Antibody Fv designs against ribosomal protein uS15

Target, small ribosomal subunit protein uS15 from Histophilus somni: MSLSTEKKAAIVAEFGRDAKDTGSSEVQIALLTAQINHLQAHFSTHKKDHHGRRGLLRMVSRRRKLLDYLKRTDLAKYSEIIARLGLRR

Starting Fv, with heavy chain (HC) and light chain (LC) each numbered sequentially: VH: EVQLVQSGAEVKKPGSSVKVSCKASGYSSSSKFISWVRQAPGQGLEWMGEIAPFFDKIYYAQKFQGRVTITADESTSTAYMELSSLRSEDTAVYYCARAKNLYTPLAYWGQGTLVTVSS VL: NFMLTQPHSVSESPGKTVTISCTRSSGNIVDGYVQWYQQRPGSAPTTVIYRNNERPSGVPDRFSGSIDSSSNSASLTISGLKTEDEADYYCQSFDSRHVAFVFGGGTKLTVL

Predicted structure:
């Protein structure tokens, strides 16, 4: 994973309630989205990396579960997150 | 503790462009989501757009699409808003505003920049 | 985009209570959190309510916010009115379809 410590801290500060909020659904969705976007570029040039591609698919699945949870528990925040991260599709 | 300082007042002719800057200080732990909001004399607040540089996302209000360009320079902690094809009805105070985080949007506001468009 | 409609002005005496409404024209008020901003003449707005009913540090508890799904509206309530509360008040919500903040038209509060 190529996300720097600084980028992770920025995501926690931006999407969490405070700098210590590393476990909230919003923060985890944002961290996964940053990781997924990075890895999608990798696999456009490394099409035979099947183990890495399965890892990417697991991250996408986990993000979906978190989004479903957030939709059920905080609809207004879910709507904002999908819009801001470009996840509507 | 977070402070947003905007560039000074400007007087412009119709048809020209204006570029307003917004420099953040006390920046280390605050959101990078920056909105631009204007207010014509005696009128209400009008959101113009937002930049979220972390995910390379820029959003514009439909009314300003095509005339407004919002940019940011993370190395200097400065955001910019450029409005082109100025008209007299663009006379307003232009504010930048930042979220504290996703829970508290538009928490920190710049001092405002008066842009006067007159012939 | 949807619109947020506020009364143009409201007035009330010191010590009394005022309620400022904010009605959403389409979609549901609960689809986005509502913020309220206070703006005094010559100053930038400041937040008095966020997430429908939360107060920032330093905002007196006589300021409160609420949501009414049946009327598709939000409300700002200011009790124990003081002359210093005389200001313009704006509601604001997020339009997830257009990825945009939407402000109400603003309400001038006069304390007589």
């Amino acid at each position: 994973m190529s996300l720097s410590t600084e980028k992770k801290a920025a995501i926690v500060a931006e999407f969490g309630r405070d700098a210590k909020d590393t476990g909230s659904s919003e923060v985890q969705i944002a961290l996964l989205t940053a990781q997924i976007n990075h890895l999608q570029a990798h696999f456009s040039t490394h099409k035979k990396d099947h183990h890495g591609r399965r890892g990417l698919l697991r991250m996408v699945s986990r993000r979906r579960k978190l989004l479903d949870y957030l939709k059920r528990t905080d609809l207004a925040k879910y709507s904002e997150i999908i819009a801001r991260l470009g996840l509507r599709r | 503790e977070v402070q947003l300082v905007q560039s000074g007042a400007e007087v412009k002719k119709p048809g020209s462009s204006v570029k307003v800057s917004c420099k953040a200080s006390g920046y280390s732990s605050s959101s990078k989501f920056i909105s631009w909001v204007r207010q014509a004399p005696g009128q209400g607040l009008e959101w113009m757009g937002e930049i979220a540089p972390f995910f390379d996302k820029i959003y514009y209000a439909q009314k300003f699409q095509g005339r407004v360009t919002i940019t940011a320079d993370e190395s200097t902690s400065t955001a910019y808003m450029e409005l082109s094809s100025l008209r007299s009805e663009d006379t307003a105070v232009y504010y930048c505003a930042r979220a504290k985080n996703l829970y508290t949007p538009l928490a920190y506001w710049g001092q405002g920049t008066l842009v006067t468009v007159s012939s | 985009n949807f619109m947020l409609t506020q009364p143009h002005s409201v007035s009330e005496s010191p010590g009394k209570t005022v309620t400022i409404s904010c009605t959403r024209s389409s979609g549901n008020i609960v689809d986005g959190y509502v913020q309220w901003y206070q703006q005094r003449p010559g100053s930038a707005p400041t937040t008095v309510i966020y997430r429908n009913n939360e107060r920032p540090s330093g905002v007196p508890d006589r300021f409160s916010g609420s949501i009414d799904s049946s009327s598709n509206s939000a409300s700002l309530t200011i009790s124990g009115l003081k002359t210093e509360d005389e200001a313009d008040y704006y509601c604001q919500s997020f339009d997830s379809r257009h990825v945009a903040f939407v402000f109400g038209g603003g309400t001038k509060l006069t304390v007589l």

All structures and outcomes below came from computational prediction, and binding was never measured.

Design 1. The variant with HC F33P and HC A52D was predicted to be affinity-lowering and was dropped. HC Phe33 had rested against target Glu14, Phe15 and Arg84, whereas proline reached only Glu14. HC Ala52 had made no stable contact, and aspartate put a negative charge beside that same glutamate. Repulsion was a plausible cause, though this pair did not separate the two edits.

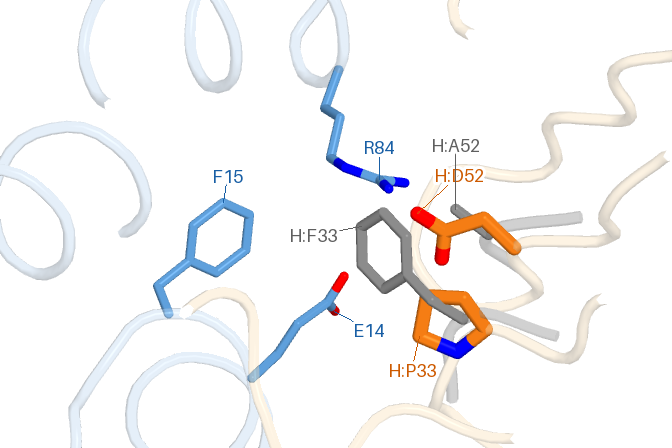
HC F33P and HC A52D near target Glu14, Phe15 and Arg84, with old side chains gray, new ones orange and target residues blue. Throughout, dashed lines are the polar contacts of just the one model drawn; the description keeps to bonds found in a majority of the models.

Design 2. For HC K100T with LC S96N, predicted affinity decreased, and the parent sequence stood. HC position 100 only grazed the target either way, and LC Asn96 met target Ser79 as serine had. The cost may have been indirect: despite some new contacts elsewhere, HC Leu102 lost its packing against target Glu80 and Ile81, and LC Tyr33 lost its hydrogen bond to target Asp74.

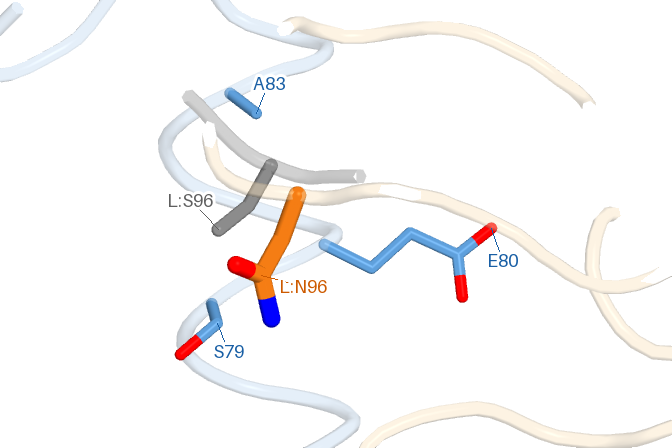
LC S96N with target Ser79, Glu80 and Ala83.

Design 3. With HC Y103W and LC V99D, the binder was expected to bind about as tightly as the parent sequence, so neither was kept. Tryptophan preserved the tyrosine's contacts with target Gly16 and Arg17 and reached Lys77, but gave up the hydrogen bond to Glu26. LC Asp99 lay against target Ala83 as valine had, suggesting little need for a hydrophobic side chain there.

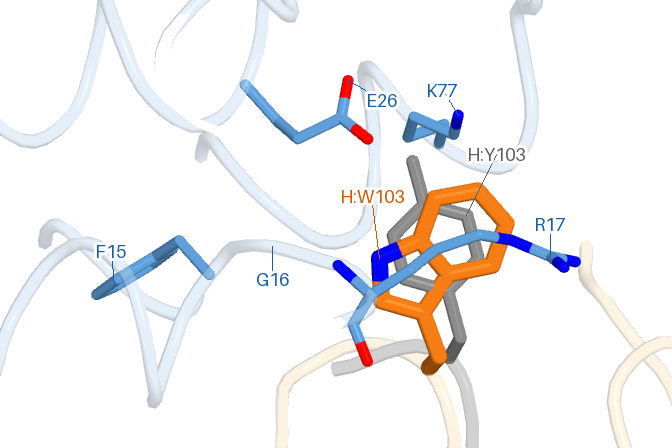
HC Y103W with target Gly16, Arg17, Glu26 and Lys77.

Design 4. Versus the parent sequence, HC Y103H with LC S96N was modelled to bind about equally well and was set aside. Histidine, both aromatic and polar, reproduced the tyrosine's contacts and added a hydrogen bond to the backbone of target Phe15. LC Asn96 again met target Ser79. Loss of the salt bridge between LC Arg51 and target Asp74 may have offset any gain.

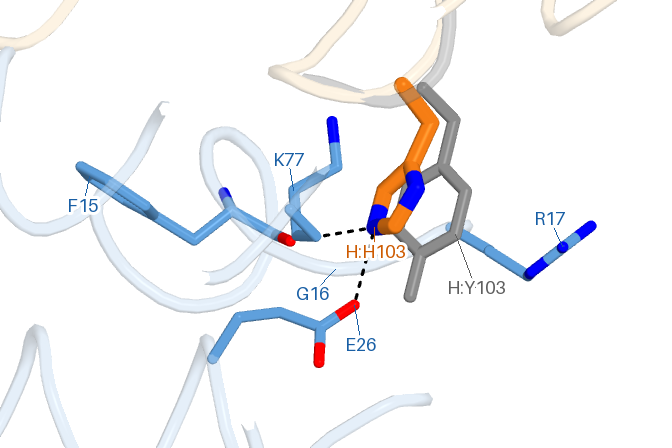
HC Y103H with target Phe15, Gly16, Arg17 and Glu26.

Design 5. With the parent sequence as the baseline, LC D31L slightly raised predicted affinity and was carried forward. The aspartate in CDR-L1 had only skimmed target Leu75, Ala76 and Ser79. Leucine settled against target Leu75, with no contact changes elsewhere. A nonpolar side chain probably suited this hydrophobic spot on the helix better than a carboxylate, which is costly to remove from water.

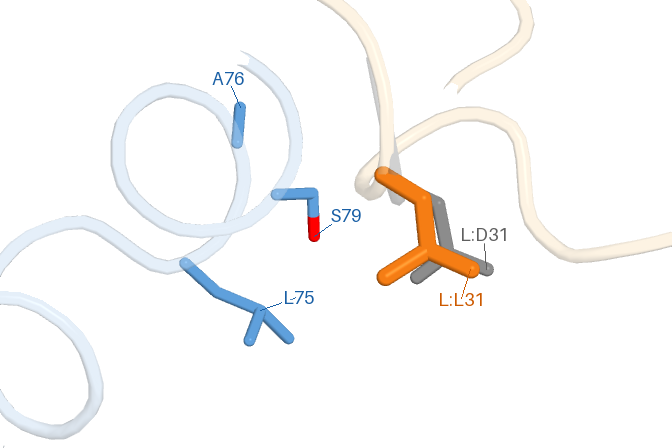
LC D31L with target Leu75, Ala76 and Ser79.

Design 6. Variant LC E54D was computed to be affinity-lowering and was discarded. LC Glu54 in CDR-L2 had formed a salt bridge with target Arg17, while aspartate held no lasting contact. The charge was unchanged, so a side chain shorter by one methylene probably could not span the gap.

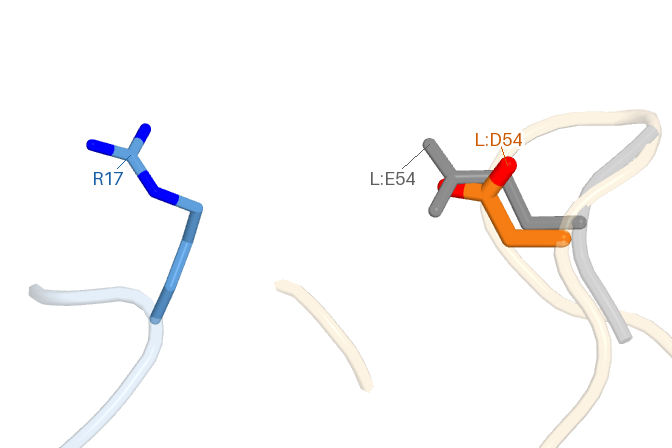
LC E54D with target Arg17.

Design 7. For HC Y103W with LC V30W, predicted affinity was roughly maintained, and the parent sequence stayed. HC Trp103 traded the hydrogen bond to target Glu26 for one to the Phe15 backbone, and shifted from target Gly16 and Arg17 toward Lys77, Glu80 and Ile81. This looked like an even exchange. LC Trp30, despite its bulk, remained as peripheral as valine, brushing target Leu75 and Ala76.

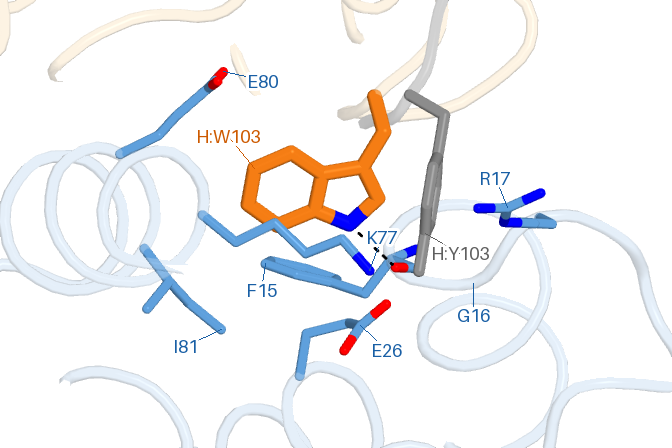
HC Y103W with target Phe15, Glu26, Lys77, Glu80 and Ile81.

Design 8. With HC S31G and HC K32F, the binder was expected to bind less tightly, and both edits were dropped. The original CDR-H1 residues had touched the target only lightly. HC Phe32 covered target Ala10, Ile11 and Glu14, and its backbone hydrogen-bonded to Glu14. However, HC Phe54 lost target Ile11, and HC Leu102 lost target Glu80 and Arg84. The new ring may have displaced useful packing, or glycine may have loosened the loop.

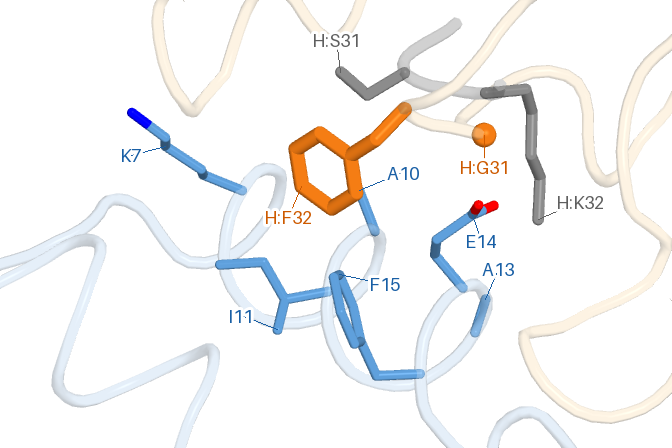
HC K32F and HC S31G with target Ala10, Ile11, Ala13 and Glu14.

Design 9. Versus the parent sequence, HC Y59W with LC F94K was predicted to bind far worse and was rejected. HC Trp59 made fuller contact with target Arg84 than tyrosine had. LC Phe94 had spanned target Glu80, Ala83 and Arg84, but lysine kept only Ala83 and brought a positive charge near Arg84. The salt bridge from HC Glu50 to that arginine also vanished. Disruption around target Arg84 was the likely cause, and either edit could have contributed.

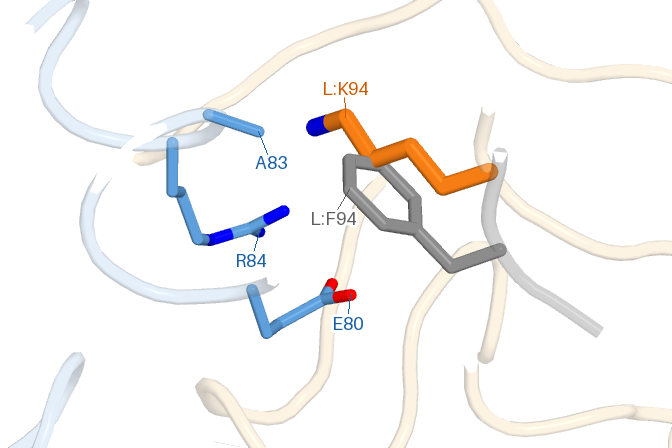
LC F94K with target Glu80, Ala83 and Arg84.

Design 10. Relative to the parent sequence, HC K100I with LC V99Y kept computed affinity near baseline and was not adopted. HC Ile100 stayed at the fringe near target Ala13, like the lysine before it. LC Tyr99 retained target Ala83 and added packing and a hydrogen bond with Arg84. Losses elsewhere, including the hydrogen bond from the HC Leu102 backbone to target Lys77, may have cancelled those additions.

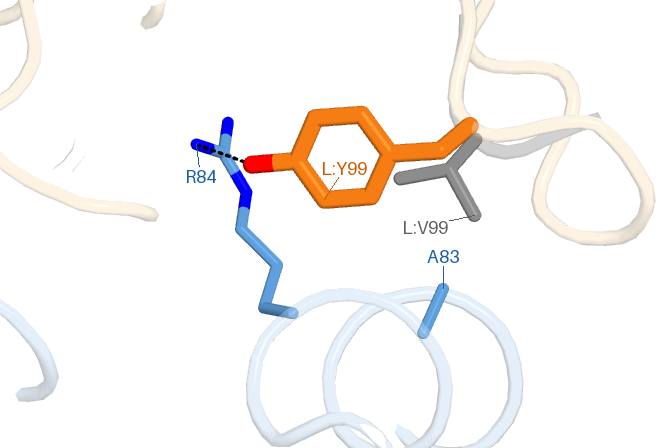
LC V99Y with target Ala83 and Arg84.

Design 11. Variant HC F33P, this time alone, was predicted to be roughly affinity-preserving, leaving the parent sequence unchanged. Proline again kept target Glu14 and gave up Phe15 and Arg84. HC Pro53 and the HC Phe54 backbone picked up contacts with target Glu14, perhaps in compensation. This pointed to HC A52D, alone or combined with proline, as the liability in design 1.

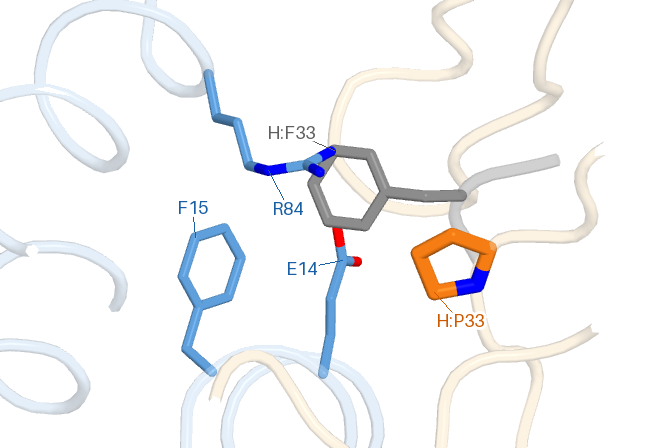
HC F33P with target Glu14, Phe15 and Arg84.

Design 12. For HC F54V with HC Y103D, predicted affinity increased, and both edits entered the parent sequence. In CDR-H2, the smaller valine kept target Ala10 and Ile11, added Glu14, and replaced packing against Lys7 with a backbone hydrogen bond. Neighbouring HC Phe55 also reached target Ile11. In CDR-H3, aspartate exchanged the tyrosine's contacts with target Gly16, Arg17 and Glu26 for a salt bridge to Lys77. A closer fit to the helix, the new charge pair, or both could have explained the gain.

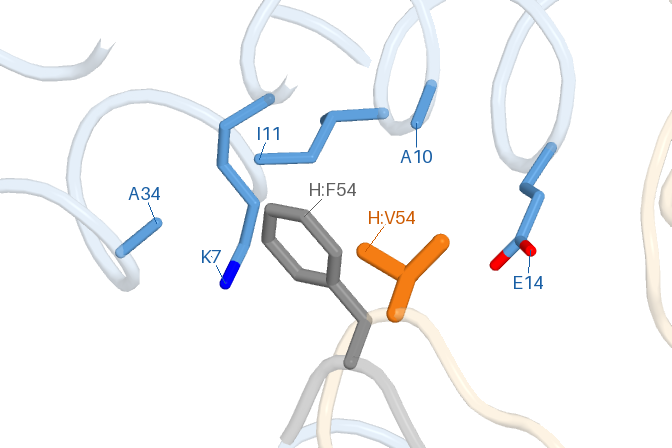
HC F54V with target Lys7, Ala10, Ile11 and Glu14.

Design 13. With HC F33P and LC F101L, the binder was expected to bind more tightly, and both were carried forward. HC Pro33 kept target Glu14 and lost Arg84, while HC Lys32 gained target Ala13 and the HC Val54 backbone hydrogen-bonded to target Glu14. LC position 101 only grazed target Arg84 with either side chain. Since proline alone had been neutral, the benefit may have depended on LC Leu101 or the newer parent sequence; the contacts did not settle which.

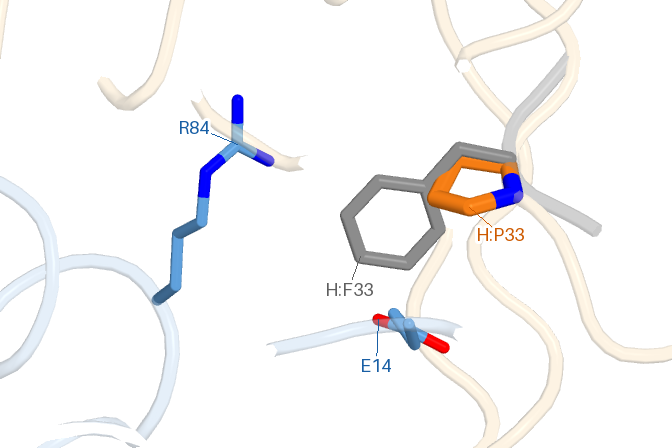
HC F33P with target Glu14 and Arg84.

Design 14. Versus the parent sequence, HC S31W with LC S96I was modelled to bind worse and was dropped. HC position 31 had no persistent target contact before or after. LC Ile96 stayed against target Ser79, and its backbone gained a hydrogen bond to target Arg88. With nothing lost, the contacts did not explain the decline.

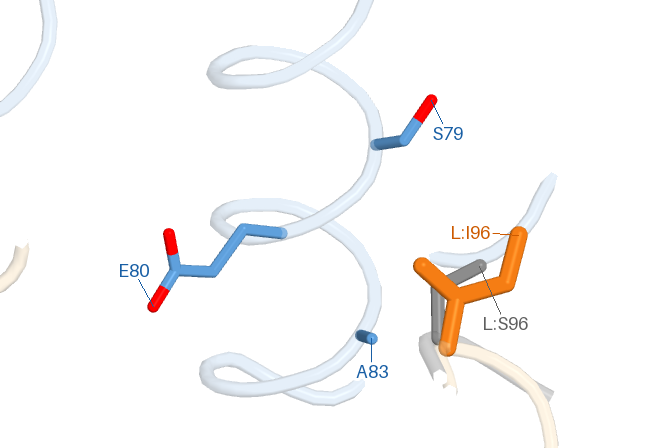
LC S96I with target Ser79, Glu80 and Ala83.

Design 15. With the parent sequence as the baseline, HC P53R left predicted affinity about level and was not kept. Proline had lightly touched target Glu14, and arginine formed no stable contact despite its complementary charge. The hydrogen bond from the HC Val54 backbone to target Glu14 disappeared, suggesting that it contributed little by itself.

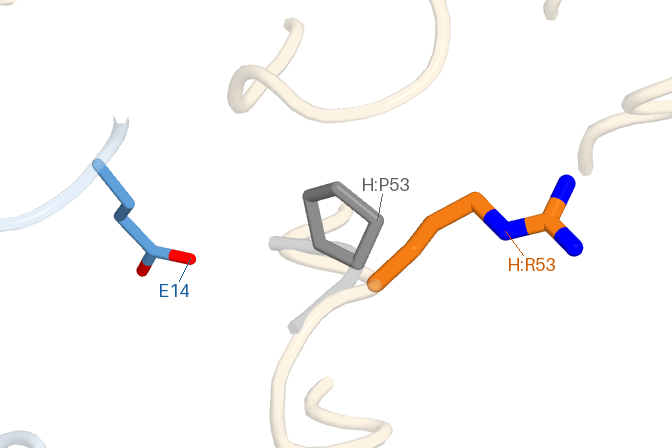
HC P53R with target Glu14.

The best overall was design 13, carrying HC F33P, F54V and Y103D with LC D31L and F101L. It was predicted to bind far better than the starting Fv, with a confidently modelled interface.

Final sequence: VH: EVQLVQSGAEVKKPGSSVKVSCKASGYSSSSKPISWVRQAPGQGLEWMGEIAPVFDKIYYAQKFQGRVTITADESTSTAYMELSSLRSEDTAVYYCARAKNLDTPLAYWGQGTLVTVSS VL: NFMLTQPHSVSESPGKTVTISCTRSSGNIVLGYVQWYQQRPGSAPTTVIYRNNERPSGVPDRFSGSIDSSSNSASLTISGLKTEDEADYYCQSFDSRHVALVFGGGTKLTVL

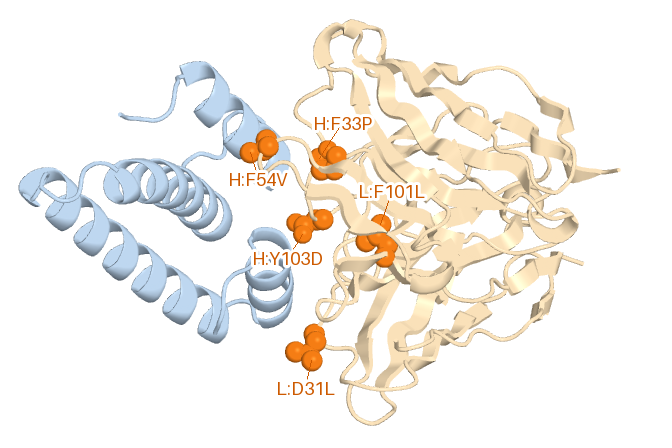
The final complex, with the target pale blue, the binder pale orange and side chains that differ from the start as orange spheres.

Overall, the predictions favored nonpolar packing against the target's helices, bordered by matched charges. Target Arg84 appeared central, with an acid at HC Glu50, an aromatic ring at LC Phe94 and an aliphatic side chain at HC Leu102 around it. HC Phe55 covered target Phe15, Ala34 and Leu85, while LC Tyr33 and LC Arg51 gave target Asp74 a hydrogen bond and a salt bridge. Of these binder positions, only LC 94 was edited, so the other roles rested on modelled contacts alone.

The predictions also favored leucine at LC 31 against target Leu75, the only gain isolated to one edit. Compact valine at HC 54 was favored together with aspartate at HC 103 facing target Lys77, as was proline at HC 33 together with leucine at LC 101. LC 99 and HC 103 appeared to tolerate varied chemistry.

The changes to avoid were shortening LC Glu54 and, on the evidence of paired edits, placing an acid beside target Glu14, replacing the LC Phe94 ring with a positive charge near target Arg84, or adding bulky aromatics at HC 31 or 32. Extra contacts alone did not reliably improve predicted binding.